Q: What surface of the target does this antibody Fv cover? The target is the dimerisation/phosphoacceptor domain of a bacterial signal transduction histidine kinase.

Target sequence: MSVELRSPLTAIKGSAKILLDGDGITEDIHKEFLEIINSESDRLTRLIIDAQSLTDILETAVAGAHDPEANRP

Starting design: VH: QVQLQQPGTELVNPGASLKMSCKTSGYHFALREVHWVKQTPGQGLEWIGAIRAFVNTISYSQKFKGKATLTTDTSSSTAYMQLSSLTSEDSAVYYCARGRNDILDYWGQGTSVTVSS VL: QIVLTQSPSSLAVSVGEKVTLSCKSSQSLLEIISGRNYLAWYQQKSGRSPKLLLHWASTRASGVPDRFTGSGSGTDFTLTISSVKAEDLAVYYCQQDFLYPLTFGGGTKLEIK

Modelled complex:
């Protein structure tokens, strides 16, 4: 979980740092880094949604563990 | 214009390793992903993994962990994939592709690998 | 991993006909905050590499003719070719980019009668 979130965060922080500190960055490169920030934010959102789906699956499995029919092989 | 250039064919012996190149041009290499895809008649298209040079991250499909190793040389704008311990099941066409947030918008022409048995 | 199932596996049509290709996902590809569906379509002609046609389910890549349209959301997606041309002979693949590992459908082979 935390390792999966660290990669998009690293990309966002690295891109923001370059934009804040960068002299001589062309307009094209500037736009590239903004696009990276935007796309990596989208990736974080997908990872959060996937984590919520896993939680829902685990909660269903716990509920099923109390149901004798669900515990049969 | 964006181009990804791959060697056309490789004939290799079983048990050997093969390192293939993906030479890129026309874009800022380190800022975008390079993805690798295997194509066979029986398995279709299978994603192997992706490498992002500017954050030094590599992701592999579980099936290809231990089989494929992805690297880059940013100074030459080149991505590499090494396949180890080759068998006839590794005979396939291997593509590299540029990713923009996992959208594979430009592809190399593919390297056809034949592992002789 | 996310499984994509394409249908039909092949079909043959005449020039000028409308073609509808299906791609079904084992889980939703809709990201509800952005409203995007993380599904792409590729065309592959014999002996060539795949070419991106559509991404985010319905957004055409640069240079792709208007006769190619994408639709659907969640788990059910469709590629439509409104008036098939002879040059459309190819295999068409869907691909999800919602999560790693990226996965592809098995493809639909389009033949021209």
């Amino acid at each position: 979980m935390s390792v999966e979130l660290r990669s998009p965060l690293t990309a966002i922080k690295g891109s923001a740092k370059i934009l804040l500190d960068g002299d001589g960055i062309t307009e094209d490169i500037h736009k590239e880094f903004l696009e990276i920030i935007n796309s990596e934010s989208d990736r974080l959102t997908r990872l959060i949604i996937d984590a919520q789906s896993l939680t829902d699956i685990l909660e269903t499995a716990v509920a099923g563990a109390h149901d004798p029919e669900a515990n049969r092989p | 214009q964006v181009q990804l250039q791959q060697p056309g064919t490789e004939l290799v012996n079983p048990g050997a390793s093969l390192k293939m190149s993906c030479k890129t041009s026309g874009y800022h290499f380190a800022l975008r992903e390079v993805h690798w895809v295997k194509q066979t008649p029986g398995q279709g298209l299978e994603w192997i993994g992706a490498i992002r040079a500017f954050v030094n991250t590599i992701s592999y499909s579980q099936k290809f962990k231990g089989k494929a190793t992805l690297t880059t040389d940013t100074s030459s704008s080149t991505a590499y994939m090494q396949l180890s311990s080759l068998t006839s099941e590794d005979s396939a066409v291997y593509y590299c592709a540029r990713g923009r947030n996992d959208i594979l918008d430009y592809w190399g022409q593919g390297t056809s690998v034949t592992v002789s048995s | 991993q996310i499984v994509l199932t394409q249908s039909p596996s092949s079909l043959a049509v005449s020039v000028g006909e409308k073609v509808t290709l299906s791609c079904k996902s084992s889980q939703s590809l809709l990201e509800i905050i952005s409203g995007r569906n993380y599904l792409a379509w590729y065309q592959q002609k014999s002996g060539r590499s795949p070419k991106l046609l559509l991404h985010w389910a319905s957004t055409r890549a640069s240079g792709v003719p208007d006769r190619f349209t994408g639709s659907g959301s969640g788990t059910d997606f469709t590629l439509t070719i409104s008036s098939v041309k002879a040059e459309d002979l190819a295999v068409y693949y869907c691909q999800q980019d919602f999560l790693y590992p990226l996965t592809f459908g098995g493809g639909t082979k389009l033949e021209i009668k």

A: It covers a helical face with a largely nonpolar patch around Ala11, Phe33 and Ile36, an acidic stretch including Glu32, Glu35, Glu40 and Asp42, and the basic pair Arg43 and Arg46. Numbering is sequential along each chain; antibody residues carry VH or VL, and unprefixed residues are the target's. All structures and outcomes here are computed, with each substitution's effect inferred from prediction rather than measurement.

Q: The first mutant is VH F54G + VL F98L. VH Phe54, in CDR-H2, rests on Ala11 and Phe33, while VL Phe98, in CDR-L3, lies against Arg46 and hydrogen-bonds to it through the backbone. What happens?

A: This pair is predicted to impair binding severely, and no reliable pose emerges. Losing two aromatic rings probably removes much buried surface, though their effects cannot be separated.

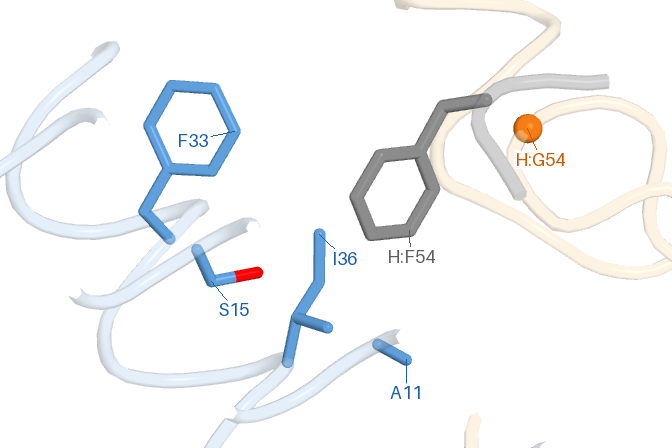
Close-up of VH F54G with Ala11, Ser15, Phe33 and Ile36, showing the old side chain in gray, the new in orange and target residues in blue. These views use one predicted model apiece and draw its polar contacts as dashes; a bond that most other predictions lack is treated as absent in the text.

Q: VL Ile33, in CDR-L1, touches Thr45. What does VL I33F do?

A: Predicted binding is about the same, so the starting design remains the running best. The ring reaches Ile49 as well as Thr45, but VH Phe54 loses Ala11, perhaps offsetting the gain.

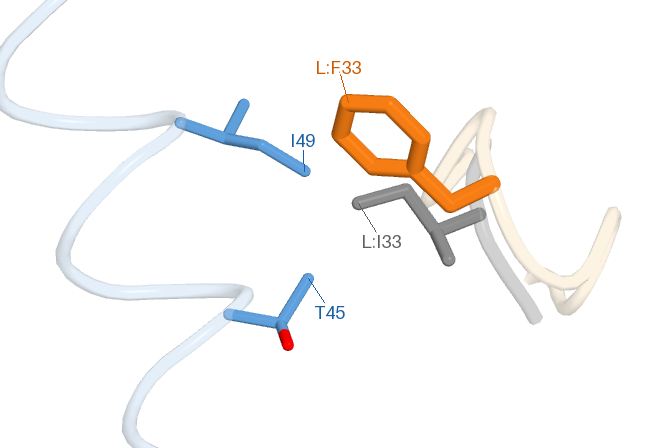
Close-up of VL I33F with Thr45 and Ile49.

Q: And VH F54K + VL I32F? These replace the ring on Ala11 and Phe33 and a CDR-L1 isoleucine that grazes Ile49.

A: The mutant is expected to be a weaker binder, and its placement is uncertain. A charged lysine plausibly suits the nonpolar patch poorly, although the added VL bulk could contribute.

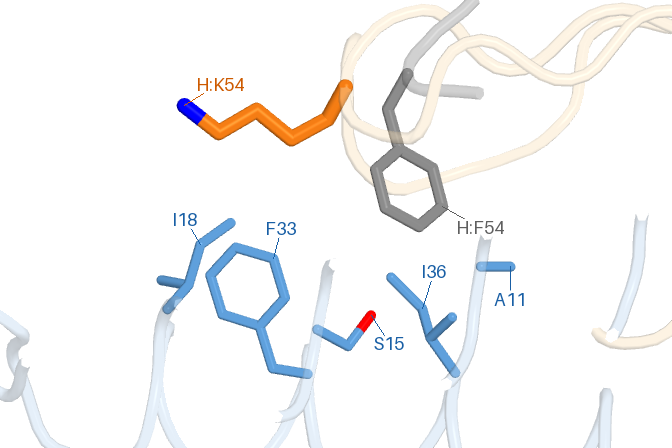
Close-up of VH F54K with Ala11, Ser15, Ile18, Phe33 and Ile36.

Q: VL Tyr38, in CDR-L1, leans on Arg46. How does VL Y38K fare?

A: It is predicted to diminish binding. Without a dependable pose the new contacts are unknown, but exchanging a ring for a positive charge beside an arginine is likely unfavorable.

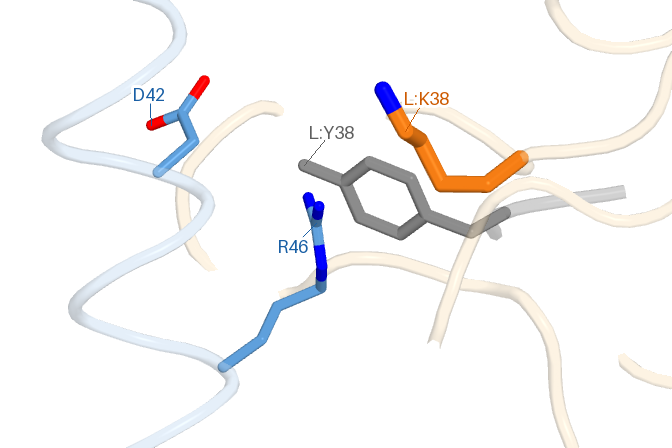
Close-up of VL Y38K with Asp42 and Arg46.

Q: What about VH R32Y + VL Y100F? VH Arg32, in CDR-H1, forms salt bridges with Glu32 and Glu35, and VL Tyr100, in CDR-L3, just brushes Arg43.

A: Together they are expected to reduce affinity, and the complex cannot be modelled with confidence. Tyrosine cannot replace the charge pairing, a likely cost, but the missing VL hydroxyl may also matter.

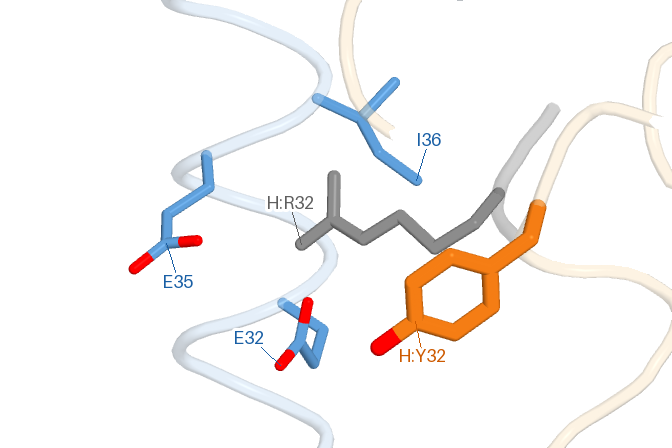
Close-up of VH R32Y with Glu32, Glu35 and Ile36.

Q: VL Asp97, in CDR-L3, makes only marginal contact with Arg46. What follows from VL D97G?

A: It is predicted to boost binding and becomes the running best. The VL Gly97 backbone hydrogen-bonds to Arg46, VL Glu31 settles against Arg46 and near Asp42, and a few VH contacts shift. Glycine may give the loop the room or flexibility to present its backbone to the arginine.

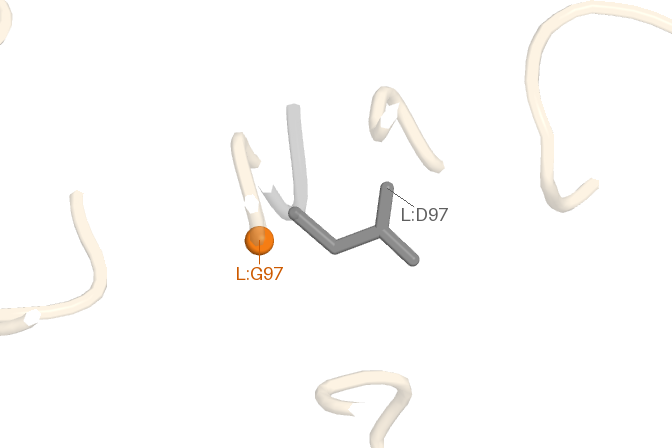
Close-up of VL D97G, with no target residue near enough to be drawn.

Q: With that carried forward, what does VL F98Q do? The phenylalanine still has its packing and backbone hydrogen bond with Arg46.

A: A much weaker binder is expected. Glutamine keeps both interactions, so the local contacts do not explain the drop, though some VH packing is lost. A broad aromatic face may support the arginine or the loop better than an amide does.

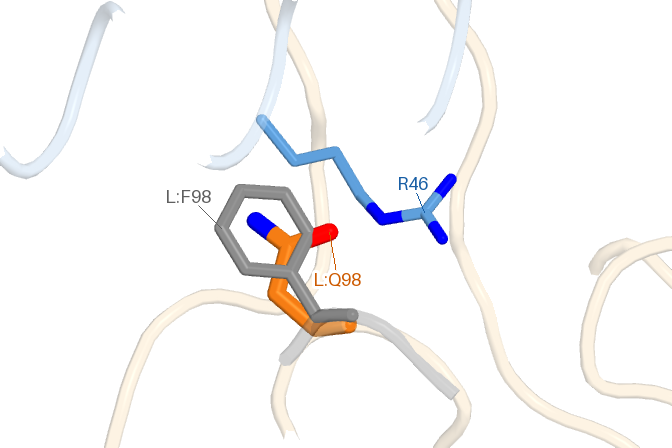
Close-up of VL F98Q with Arg46.

Q: Consider VH R32H + VL L99W. The arginine pairs with Glu32 and Glu35, and the CDR-L3 leucine sits against Leu47 and Asp50.

A: The combination is predicted to impair binding. Histidine offers only a hydrogen bond to Glu32, while tryptophan keeps Asp50 but loses Leu47. Either weaker charge pairing or a poorer fit could be responsible.

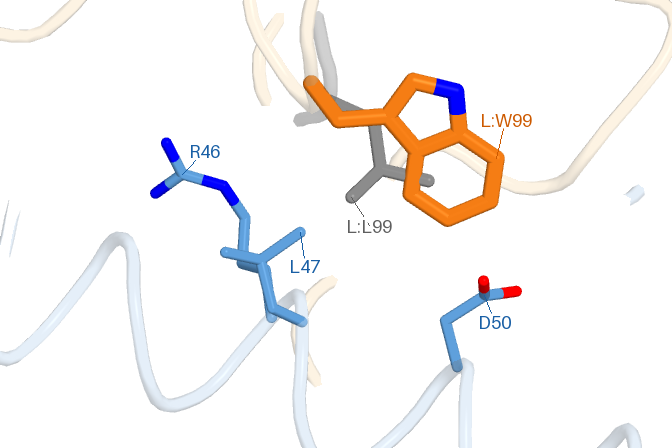
Close-up of VL L99W with Arg46, Leu47 and Asp50.

Q: How about VH D102E + VL F98Y? VH Asp102, in CDR-H3, bridges Arg43 and Arg46, and VL Phe98 lies on Arg46.

A: Expected affinity hardly moves, and the running best stands. Glutamate keeps the Arg46 salt bridge, loses Arg43 and approaches the like-charged Glu40. Tyrosine preserves the phenylalanine's contacts. Keeping the acid and the ring seems sufficient, though opposing effects could cancel.

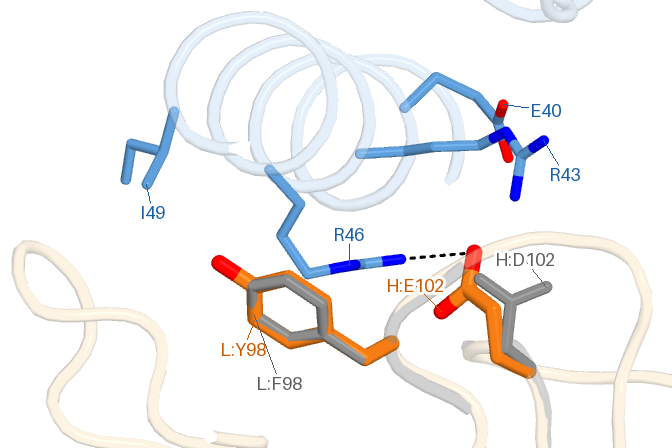
Close-up of VH D102E + VL F98Y with Glu40, Arg43, Arg46 and Ile49.

Q: VL Ile32 is at the fringe of Ile49. What comes of VL I32V?

A: No real change in binding is predicted, and the substitution is not kept. Valine skims Ile49 just as lightly, so the missing carbon probably contributed little.

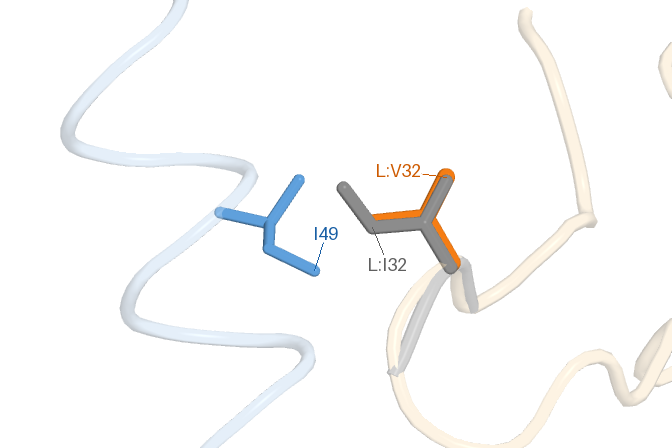
Close-up of VL I32V with Ile49.

Q: VL Glu31, in CDR-L1, touches Thr45, Arg46 and Ile49 and lies near Asp42. What does VL E31L bring?

A: It is expected to enhance affinity and joins VL D97G in the running best. Leucine nestles against Asp42, Thr45 and Arg46, while VL Tyr38 gains a hydrogen bond to Asp42 and VL Leu99 reaches Arg46. The likely benefit is keeping the packing while removing repulsion between two acids.

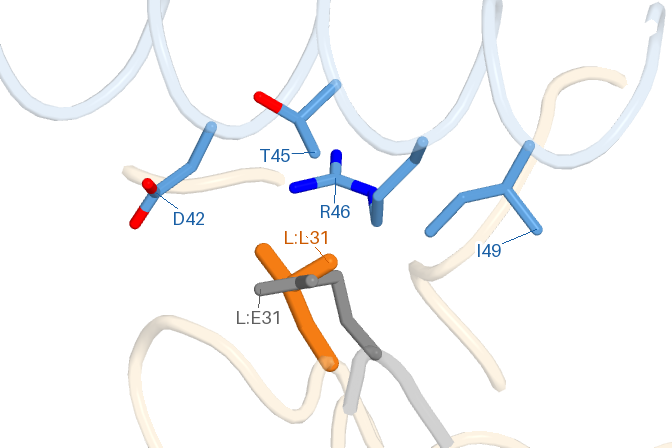
Close-up of VL E31L with Asp42, Thr45, Arg46 and Ile49.

Q: What happens with VH R32Y + VH F54Q? The arginine pairs with Glu32 and Glu35, and the phenylalanine now covers Ala11, Gly14, Ser15, Ile18 and Phe33.

A: Binding is predicted to diminish. Tyrosine touches and hydrogen-bonds to Glu32, while glutamine makes just a hydrogen bond to Ser15. These and new polar contacts elsewhere apparently cannot repay the lost salt bridges and nonpolar packing, though neither substitution is isolated.

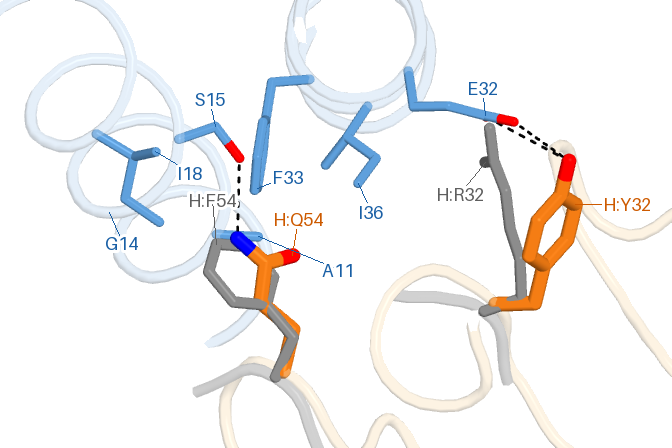
Close-up of VH R32Y + VH F54Q with Ala11, Gly14, Ser15, Ile18, Glu32, Phe33 and Ile36.

Q: And VH V55H + VL S34N? The CDR-H2 valine rests on Thr10 and Ala11, and the CDR-L1 serine scarcely reaches Asp42.

A: This mutant is expected to be a stronger binder, and both substitutions enter the running best. Histidine packs against Ala11 and Ile36 and hydrogen-bonds to Ser15 and the Ala11 backbone, while asparagine hydrogen-bonds to Asp42. The salt bridges from VH Arg32 to Glu35 and VH Glu33 to Arg43 disappear. The longer polar side chains probably reach partners the old ones missed, but the credit cannot be divided.

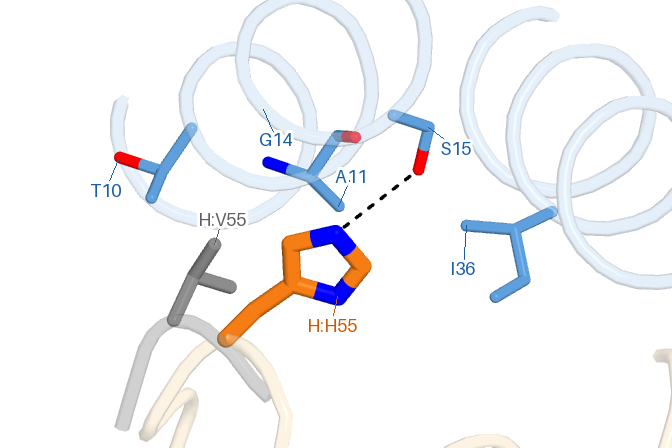
Close-up of VH V55H with Thr10, Ala11, Gly14, Ser15 and Ile36.

Q: VL Tyr100 now lies against Arg43 and hydrogen-bonds to it. What does VL Y100R do?

A: It leaves predicted binding roughly level and is not adopted. Arginine keeps the packing, loses the hydrogen bond and puts like charges together, while VH Asp102 releases Arg43 and VH Arg100 releases Glu35. The contacts do not explain why this is tolerated.

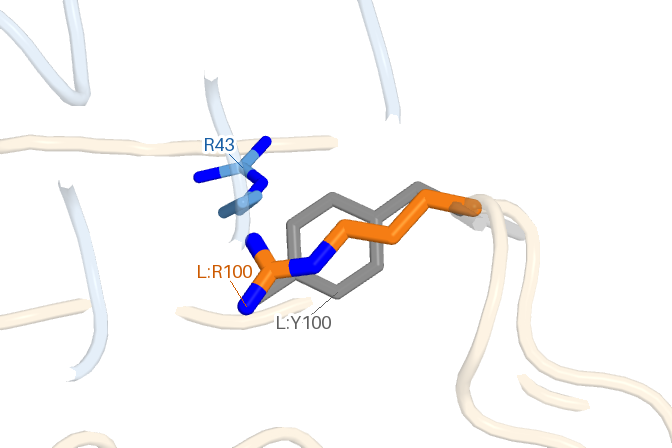
Close-up of VL Y100R with Arg43.

Q: VL Leu99 touches Arg46 and Asp50. What results from VL L99E?

A: It is expected to reduce affinity. Glutamate loses that packing and sits near Asp50 without pairing with Arg46, and VH His55 loses its bond to the Ala11 backbone. Charge repulsion and lost nonpolar contact are the likely causes.

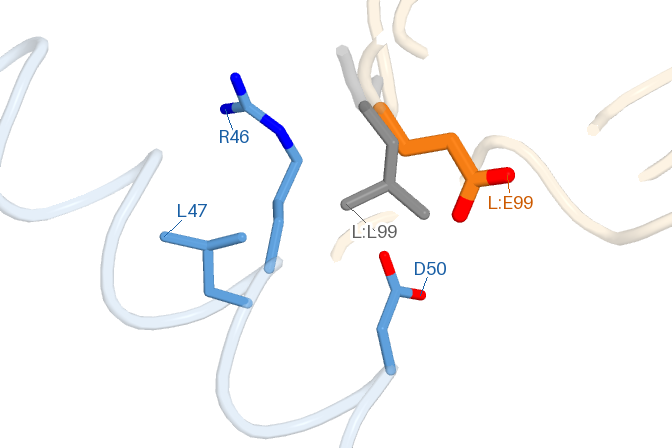
Close-up of VL L99E with Arg46, Leu47 and Asp50.

Q: Which design is best overall?

A: The one carrying VH V55H + VL E31L + VL S34N + VL D97G. It is predicted to improve binding greatly over the start, with a confidently modelled interface.

Final design: VH: QVQLQQPGTELVNPGASLKMSCKTSGYHFALREVHWVKQTPGQGLEWIGAIRAFHNTISYSQKFKGKATLTTDTSSSTAYMQLSSLTSEDSAVYYCARGRNDILDYWGQGTSVTVSS VL: QIVLTQSPSSLAVSVGEKVTLSCKSSQSLLLIINGRNYLAWYQQKSGRSPKLLLHWASTRASGVPDRFTGSGSGTDFTLTISSVKAEDLAVYYCQQGFLYPLTFGGGTKLEIK

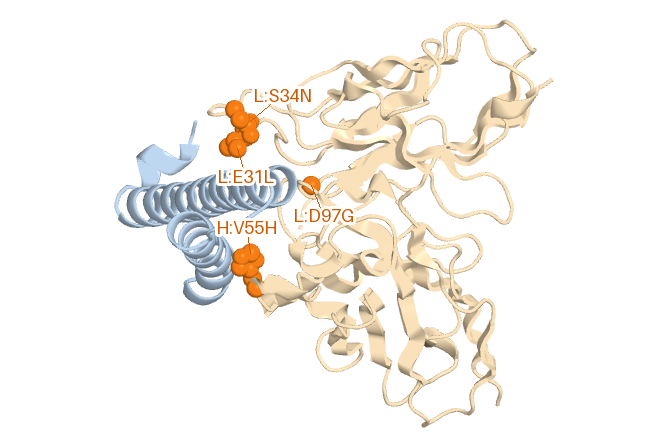
The whole final complex, with the target in pale blue, the binder in pale orange and side chains that differ from the start as orange spheres.

Q: What does this target want from a binder?

A: The predictions favor surrounding Arg46 with an aromatic ring at VL 98, tyrosine at VL 38, an acid at VH 102 and backbone hydrogen bonds from CDR-L3, helped by glycine at VL 97. Leucines suit VL 31 and VL 99, where acids end up beside Asp42 or Asp50.

On the VH side, they favor phenylalanine at VH 54 against Ile18 and Phe33, and arginine at VH 32 against Glu32, although both were replaced only alongside other substitutions. VH His55 and VL Asn34, favored as a pair, add hydrogen bonds at Ala11, Ser15 and Asp42.

VL 32, VL 33 and VL 100 tolerate the single substitutions tried, without predicted gain. The changes to avoid are trading the rings at VH 54, VL 38 or VL 98 for nonaromatic side chains, removing the positive charge at VH 32, and placing acids beside the target's aspartates.